Researcher: The site is a long, largely helical surface where hydrophobic side chains lie among charged and polar ones. How can a small binder cover the first kind without stranding the second? The target is a type III secretion protein from Shewanella, possibly just one domain.

Target sequence: MISQLVQIKQIKADRAEHALRKQQQILTQANGRLNRANQEAIDYRVWRKEEEEQLFSQAKESCLKLKELEQLQQHIAILHDKEASLRQEAAEIELSRDNEQDILKQRQKTVLLANKATEKFKLLKQQDDIEREYRAQYQEEMEQEDRRIMSKGELPC

Starting minibinder, 63 residues: MKKLSREEIVVLFISLLPKFFEKAEEKAAKLGSSGSSEVRKEILREARKATSSALRKLIKKAQ

Here is the predicted structure of the unmutated complex.
């Protein structure tokens, strides 16, 4: 009974450990995706600022018509729209990574609790084994004492 | 009524344009707890409308 309980608790702990290791891999991949998304947004921002400076310098050197100023505005708006899209994607990826981190914390708690339960029942089994061994030894001593009594009552002839 | 040269319009518009979009990005960042992409797109759309209105005002002063 107690031996089966220890095995059941150990299987539960092993499953919790496996789930934790799987979740660690998931979080590592999520961190990688987030880092790449953040870097892409950073790289685009650097490029966008340089592109804007070039476009503004060309506009200052040129005698632009009104239509050309409207086209410049549209171009700058497109650059900012792209940057905002990349930041939105990174923010969504960060939320997904944060969710995986919360799951990791849950897996860590589950492992901790499962290991505590296993250790508790291992101690109970150890105490039960000691008690059983003591009773078995006492019964063996009683049986050997009975054999000595029977042997002493036997007459040599 | 002061009239602006084309060169003055270009300089003023170039100086205003990134300020509108930076202000819009700051506004979107303040809302960031929900992270709704539709709210962010609307904020940027309003910034685009504001830059168009500013350009029309500058053009009016050139006439």
């Amino acid at each position: 009974m107690i031996s089966q309980l220890v095995q059941i608790k150990q299987i539960k702990a092993d499953r919790a450990e496996h789930a934790l290791r799987k979740q660690q891999q998931i979080l590592t991949q999520a961190n990688g995706r987030l880092n790449r998304a953040n870097q892409e947004a950073i790289d685009y921002r650097v490029w966008r600022k340089e592109e804007e400076e070039q476009l503004f310098s060309q506009a200052k050197e040129s005698c632009l018509k009104l239509k050309e100023l409207e086209q410049l505005q549209q171009h700058i708006a497109i650059l900012h729209d792209k940057e905002a899209s990349l930041r939105q994607e990174a923010a969504e990826i960060e939320l997904s990574r944060d969710n995986e981190q919360d799951i990791l914390k849950q897996r860590q708690k589950t492992v901790l609790l499962a290991n505590k339960a296993t250790e508790k029942f291992k101690l109970l089994k150890q105490q039960d084994d000691i008690e059983r061994e003591y009773r078995a030894q006492y019964q063996e001593e009683m049986e050997q004492e009975d054999r000595r009594i029977m042997s002493k009552g036997e007459l040599p002839c | 009524m002061k009239k602006l040269s084309r060169e003055e319009i270009v300089v003023l518009f170039i100086s205003l344009l990134p300020k509108f979009f930076e202000k819009a990005e700051e506004k979107a960042a303040k809302l960031g707890s929900s992270g709704s992409s539709e709210v962010r797109k609307e904020i940027l759309r309003e910034a685009r409308k504001a830059t168009s209105s500013a350009l029309r005002k500058l053009i009016k002063k050139a006439q």

Modeller: All structures and outcomes here are predictions, and real binding may differ. The starting design has no reliable placement on the target, so its contacts are unknown. Each variant is compared with the template, the best design so far.

Researcher: What does S37K, in the binder's second helix, do?

Modeller: Predicted binding is weaker. The variant cannot be placed reliably either, so no contact explains why.

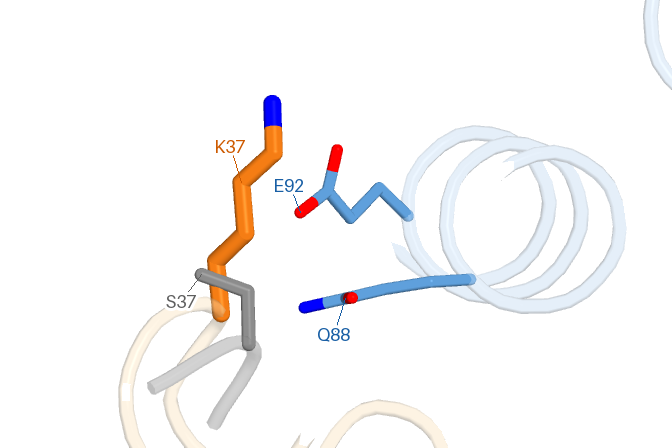
S37K beside target Gln88 and Glu92, with the old side chain gray, the new one orange and target residues blue. Dashes in these pictures mark polar contacts in a single prediction; the text counts only contacts that most of the models share.

Researcher: And I59A, near the end of that helix?

Modeller: It is expected to hurt. Alanine offers less hydrophobic surface, but with the pose still uncertain, that explanation is a guess.

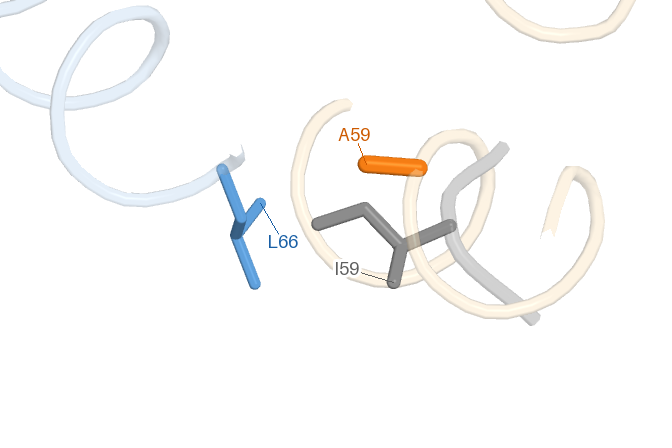
I59A with target Leu66.

Researcher: L55V shortens a side chain one turn earlier.

Modeller: The modelled interaction gets weaker, again without a dependable pose. Valine suits helices less well than leucine, which may contribute.

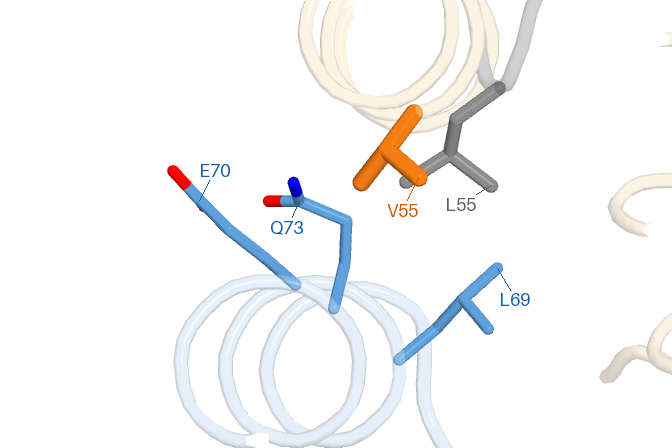
L55V with target Leu69, Glu70 and Gln73.

Researcher: What about L17A, in the first helix?

Modeller: This is expected to be a weaker binder. Its position remains unresolved, though removing a large hydrophobic group could cost packing.

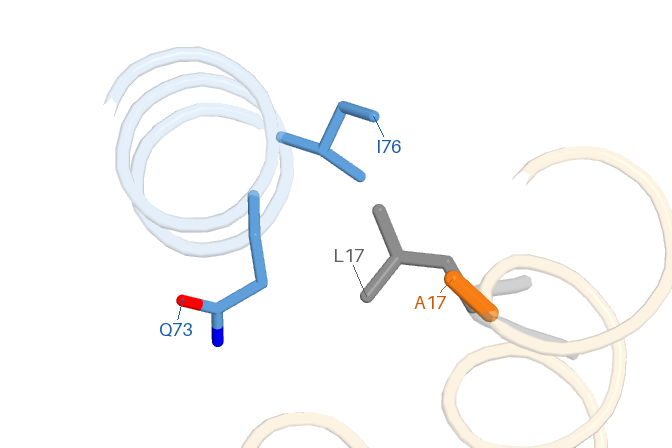
L17A with target Gln73 and Ile76.

Researcher: Next door, P18A replaces a proline within that helix.

Modeller: Predicted binding is much stronger, and this becomes the template. The binder now has a defined pose, with Ala18 just grazing target Phe56. So small a contact hardly explains the gain. Proline lacks the backbone NH needed for helical hydrogen bonding, so alanine probably lets the helix present its hydrophobic face properly.

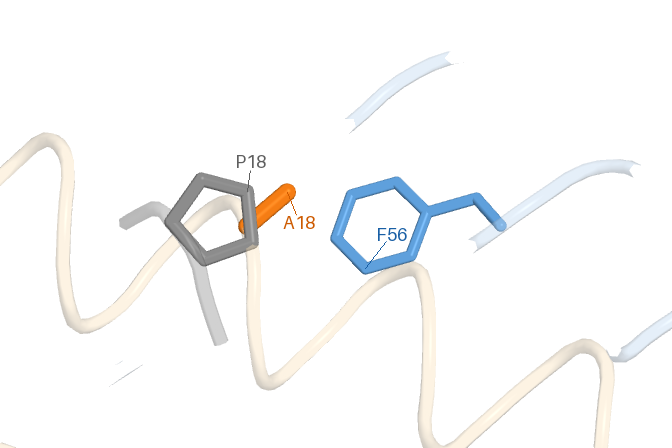
P18A with target Phe56.

Researcher: How does S37K fare on this template, where binder Ser37 brushes target Gln88?

Modeller: Predicted binding is essentially unchanged, so the template stays. Lysine lies more fully against Gln88, apparently to little benefit.

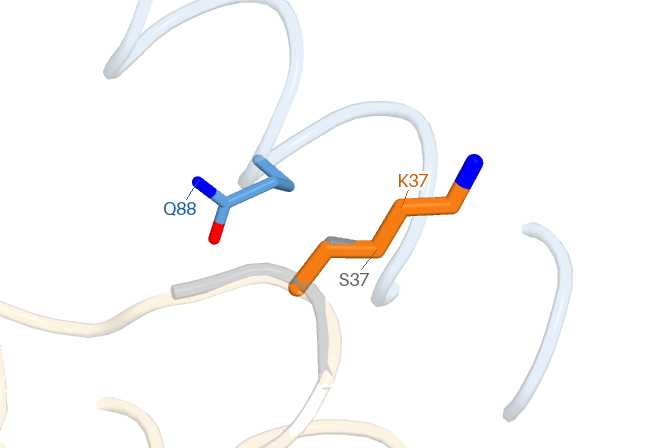
S37K with target Gln88.

Researcher: Take F13L with R48E. Binder Phe13 rests against target Leu69 and Gln73, while binder Arg48 has a hydrogen bond involving backbone with Gln73.

Modeller: The modelled interaction gets far weaker, and the pose becomes unreliable. Leucine offers less packing surface, and glutamate brings negative charge near target Asp81. Either could be responsible.

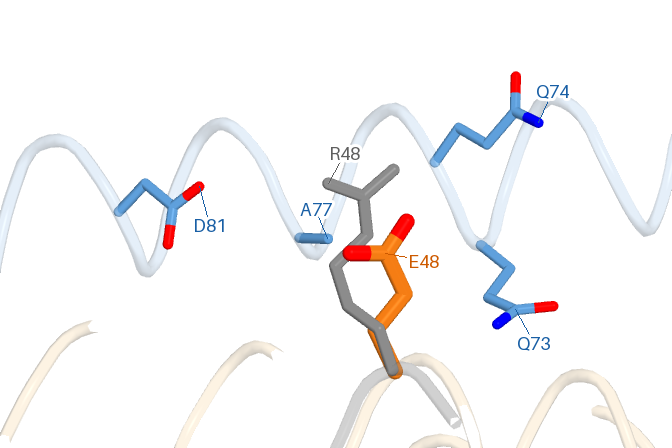
R48E with target Gln73, Gln74, Ala77 and Asp81.

Researcher: What of S36Q with S52H? Binder Ser36, in the loop, skims target Gln88, and Ser52 hydrogen-bonds to target Gln73.

Modeller: Together they are expected to hurt badly, leaving no trustworthy placement. Histidine may be too bulky for serine's hydrogen-bonding spot, but the loop mutation could also matter.

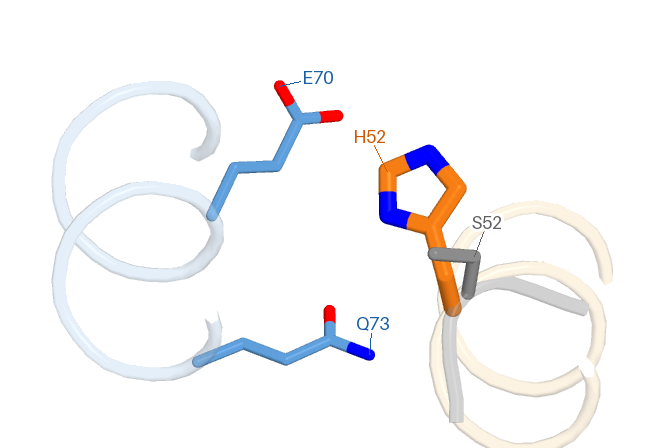
S52H with target Glu70 and Gln73.

Researcher: Then L17V with S33V. Binder Leu17 nestles among target Phe56, Leu72, Gln73 and Ile76. Ser33, in the loop, lightly contacts target Ala91 and Leu95.

Modeller: Predicted binding is much weaker, with no settled pose. Valine may not reach into that hydrophobic patch, which would fit the result for L17A, although S33V could share the blame.

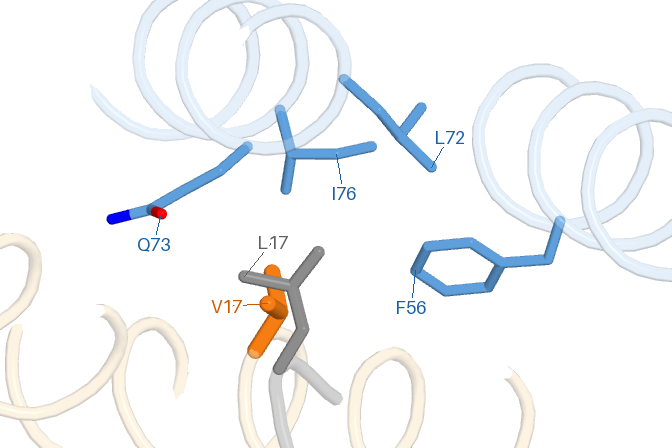
L17V with target Phe56, Leu72, Gln73 and Ile76.

Researcher: Binder Ile59 leans on target Leu66. What does I59T do?

Modeller: It is expected to help, and is carried forward. Threonine, branched like isoleucine, still meets Leu66. Elsewhere, binder Arg6 gains a hydrogen bond to the backbone of target Cys63, and binder Val10 contacts target Leu64. A backbone hydrogen bond with target Gln88 passes from binder Gly35 to Ser37. The gain may come from a small shift of the whole binder, since the local contact doesn't explain it.

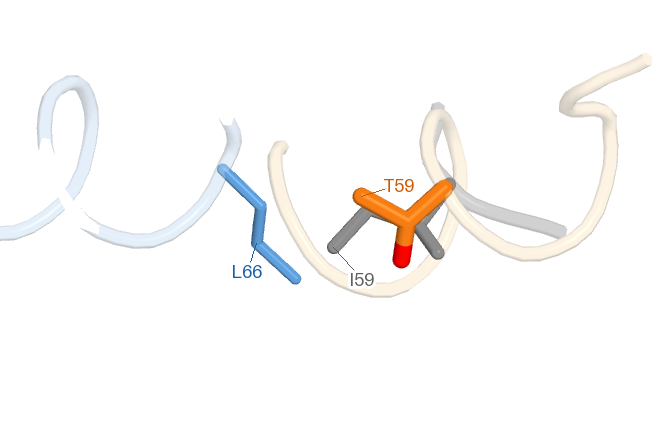
I59T with target Leu66.

Researcher: Consider S33K with R48Y. Binder Ser33 lies at the fringe of target Ala91, Glu94 and Leu95. Binder Arg48 keeps its bond with target Gln73, contacts Ala77 and now forms a salt bridge with Asp81.

Modeller: This is expected to be a stronger binder, and it becomes the template. Lys33 lies along target Glu94 and Leu95 and forms a salt bridge with Asp98. Tyr48 gives up the Asp81 bridge but keeps the backbone hydrogen bond and covers target Gln73, Gln74 and Ala77. Binder Arg40 also settles against target Ala84 and Arg87, while Ser36 takes over from Ser37 at Gln88. Both the new charge pair and the broad ring plausibly help, but their effects can't be separated.

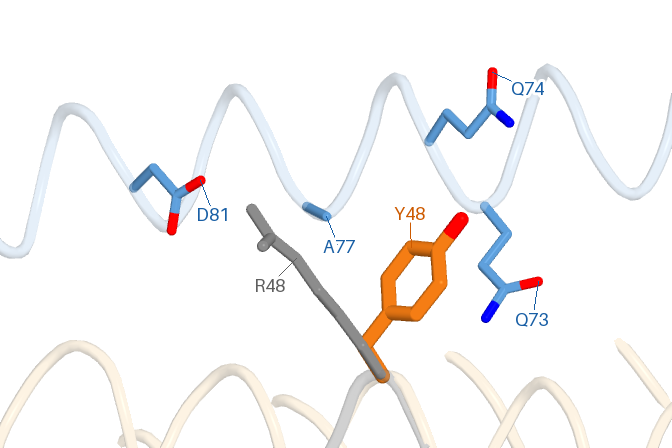
R48Y with target Gln73, Gln74, Ala77 and Asp81.

Researcher: F21Y adds a hydroxyl to a binder ring that sits against target Ile76, Ala77 and His80.

Modeller: The modelled interaction gets much weaker, and the placement turns uncertain. A hydroxyl in a snug, largely nonpolar spot may lose its water without finding another partner.

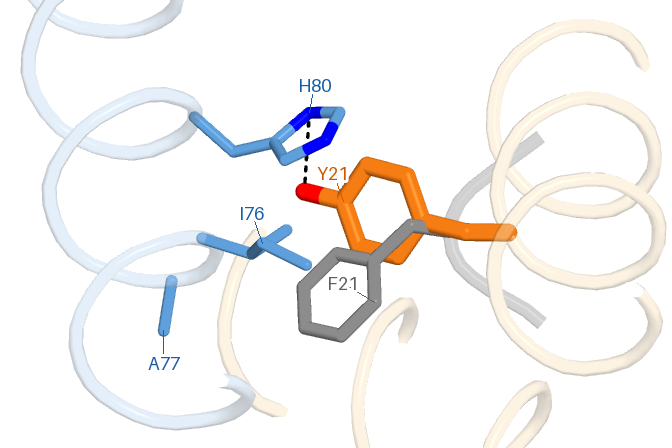
F21Y with target Ile76, Ala77 and His80.

Researcher: How about E25D with S52T? Binder Glu25 forms salt bridges with target Arg45 and Arg48, close to the like-charged Glu83. Binder Ser52 still hydrogen-bonds to target Gln73.

Modeller: Predicted binding stays about level, and neither mutation is kept. Asp25 retains the bridge to target Arg48, loses Arg45, escapes Glu83 and hydrogen-bonds to His80. Thr52 preserves the Gln73 bond. The gains and losses may cancel.

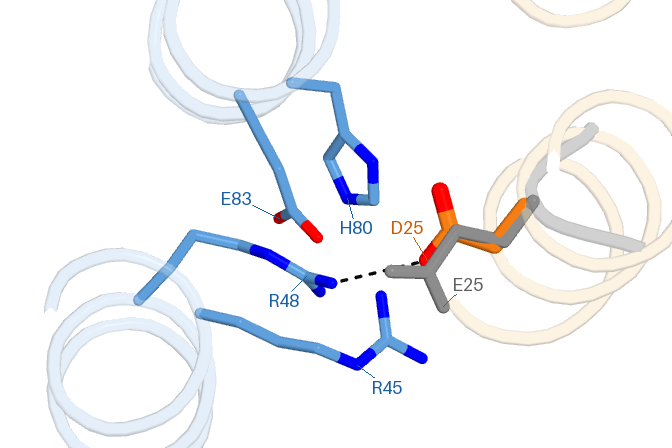
E25D with target Arg45, Arg48, His80 and Glu83.

Researcher: And R40K? Binder Arg40 stretches across target Ala84, Arg87 and Gln88, hydrogen-bonding to the last.

Modeller: The modelled interaction hardly changes, so the template stands. Lysine keeps the hydrogen bond but loses the packing, and binder Ser36 loses its Gln88 bond. New contacts may compensate: binder Val10 with target Ala59, Lys33 with Ala91, and Ser37 with Gln88.

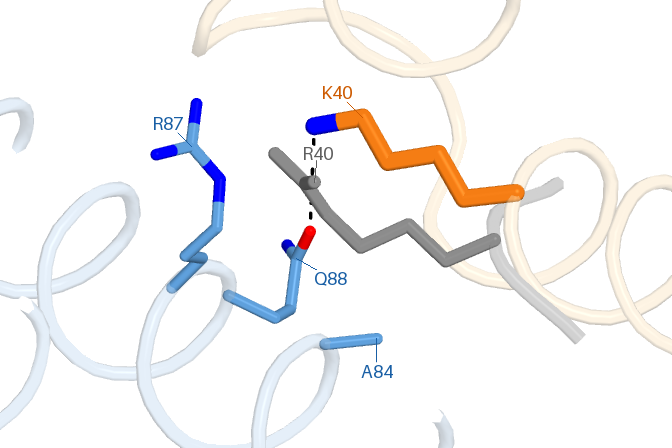
R40K with target Ala84, Arg87 and Gln88.

Researcher: Suppose F21Y comes with L44M. Binder Phe21 has the same neighbours as before, and Leu44 presses on target His80 and Asp81.

Modeller: The pair is expected to hurt greatly, and no reliable pose emerges. F21Y alone does as much, so this says little about methionine.

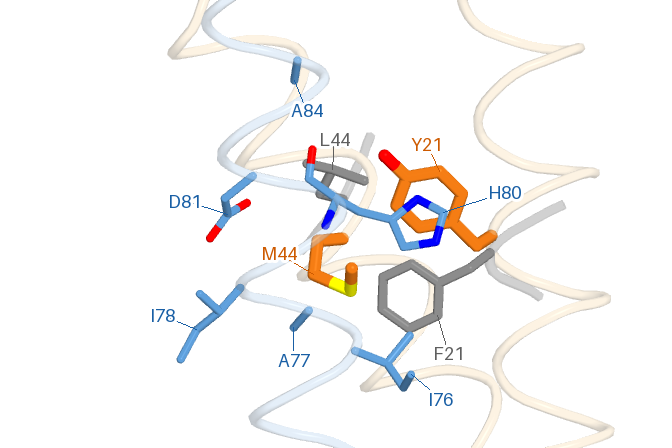
L44M and F21Y, laid onto the earlier design's pose, with target Ile76, Ala77, Ile78, His80, Asp81 and Ala84.

Researcher: And F21Y with R40K, changing both the ring beside target Ile76 and the arginine along target Gln88?

Modeller: Predicted binding is weaker, although a pose survives. Tyr21 still contacts target Ile76, Ala77 and His80, while Lys40 only grazes Gln88. Binder Ser37 gains packing with Gln88, but Leu17 loses target Leu72 and Gln73, and Ala18 loses Phe56. Since R40K alone is neutral, tyrosine is the likelier cause. It can evidently be accommodated, perhaps by displacing the first helix.

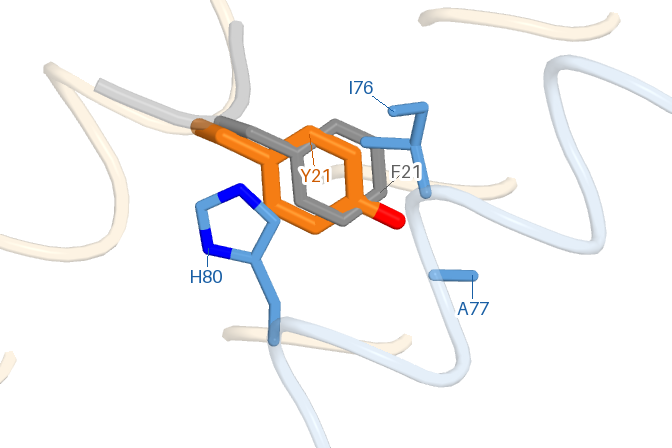
F21Y with target Ile76, Ala77 and His80.

Researcher: Which design comes out best overall?

Modeller: The one carrying P18A, I59T, S33K and R48Y. It is expected to be a far stronger binder than the start, with a confidently modelled interface.

Final sequence: MKKLSREEIVVLFISLLAKFFEKAEEKAAKLGKSGSSEVRKEILREAYKATSSALRKLTKKAQ

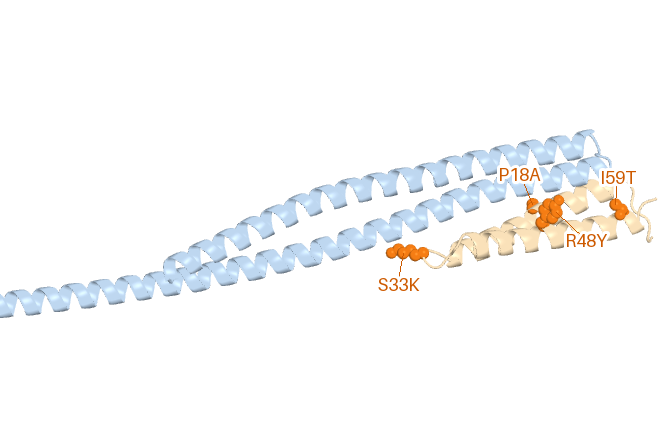
The final complex, with the target pale blue, the binder pale orange and side chains that differ from the start as orange spheres.

Researcher: So what does this target want from a binder?

Modeller: The predictions favor a proline-free first helix with a hydrophobic face. Binder Val10, Phe13, Ile14, Leu17 and Phe21 cover the surface around target Phe56, Leu69, Leu72 and Ile76, with alanine sufficient at 18. On the second helix, Leu44 meets target His80, while Leu55 and Thr59 meet target Leu66.

Around that core, they favor matched polar groups: an acid at binder position 25 facing the target's arginines, a small hydroxyl side chain at 52 for target Gln73, and arginine or lysine at 40 for target Gln88. Lysine at 33, reaching target Asp98, and tyrosine at 48, covering target Gln73 to Ala77, are favored as a pair.

The clearest things to avoid are proline at binder position 18 and tyrosine at 21. Shrinking 17 or 55 also looks unfavorable, as does alanine at 59, though the evidence is less firm. Leucine at 13, glutamate at 48 and histidine at 52 are suspect, but each appears only alongside another mutation.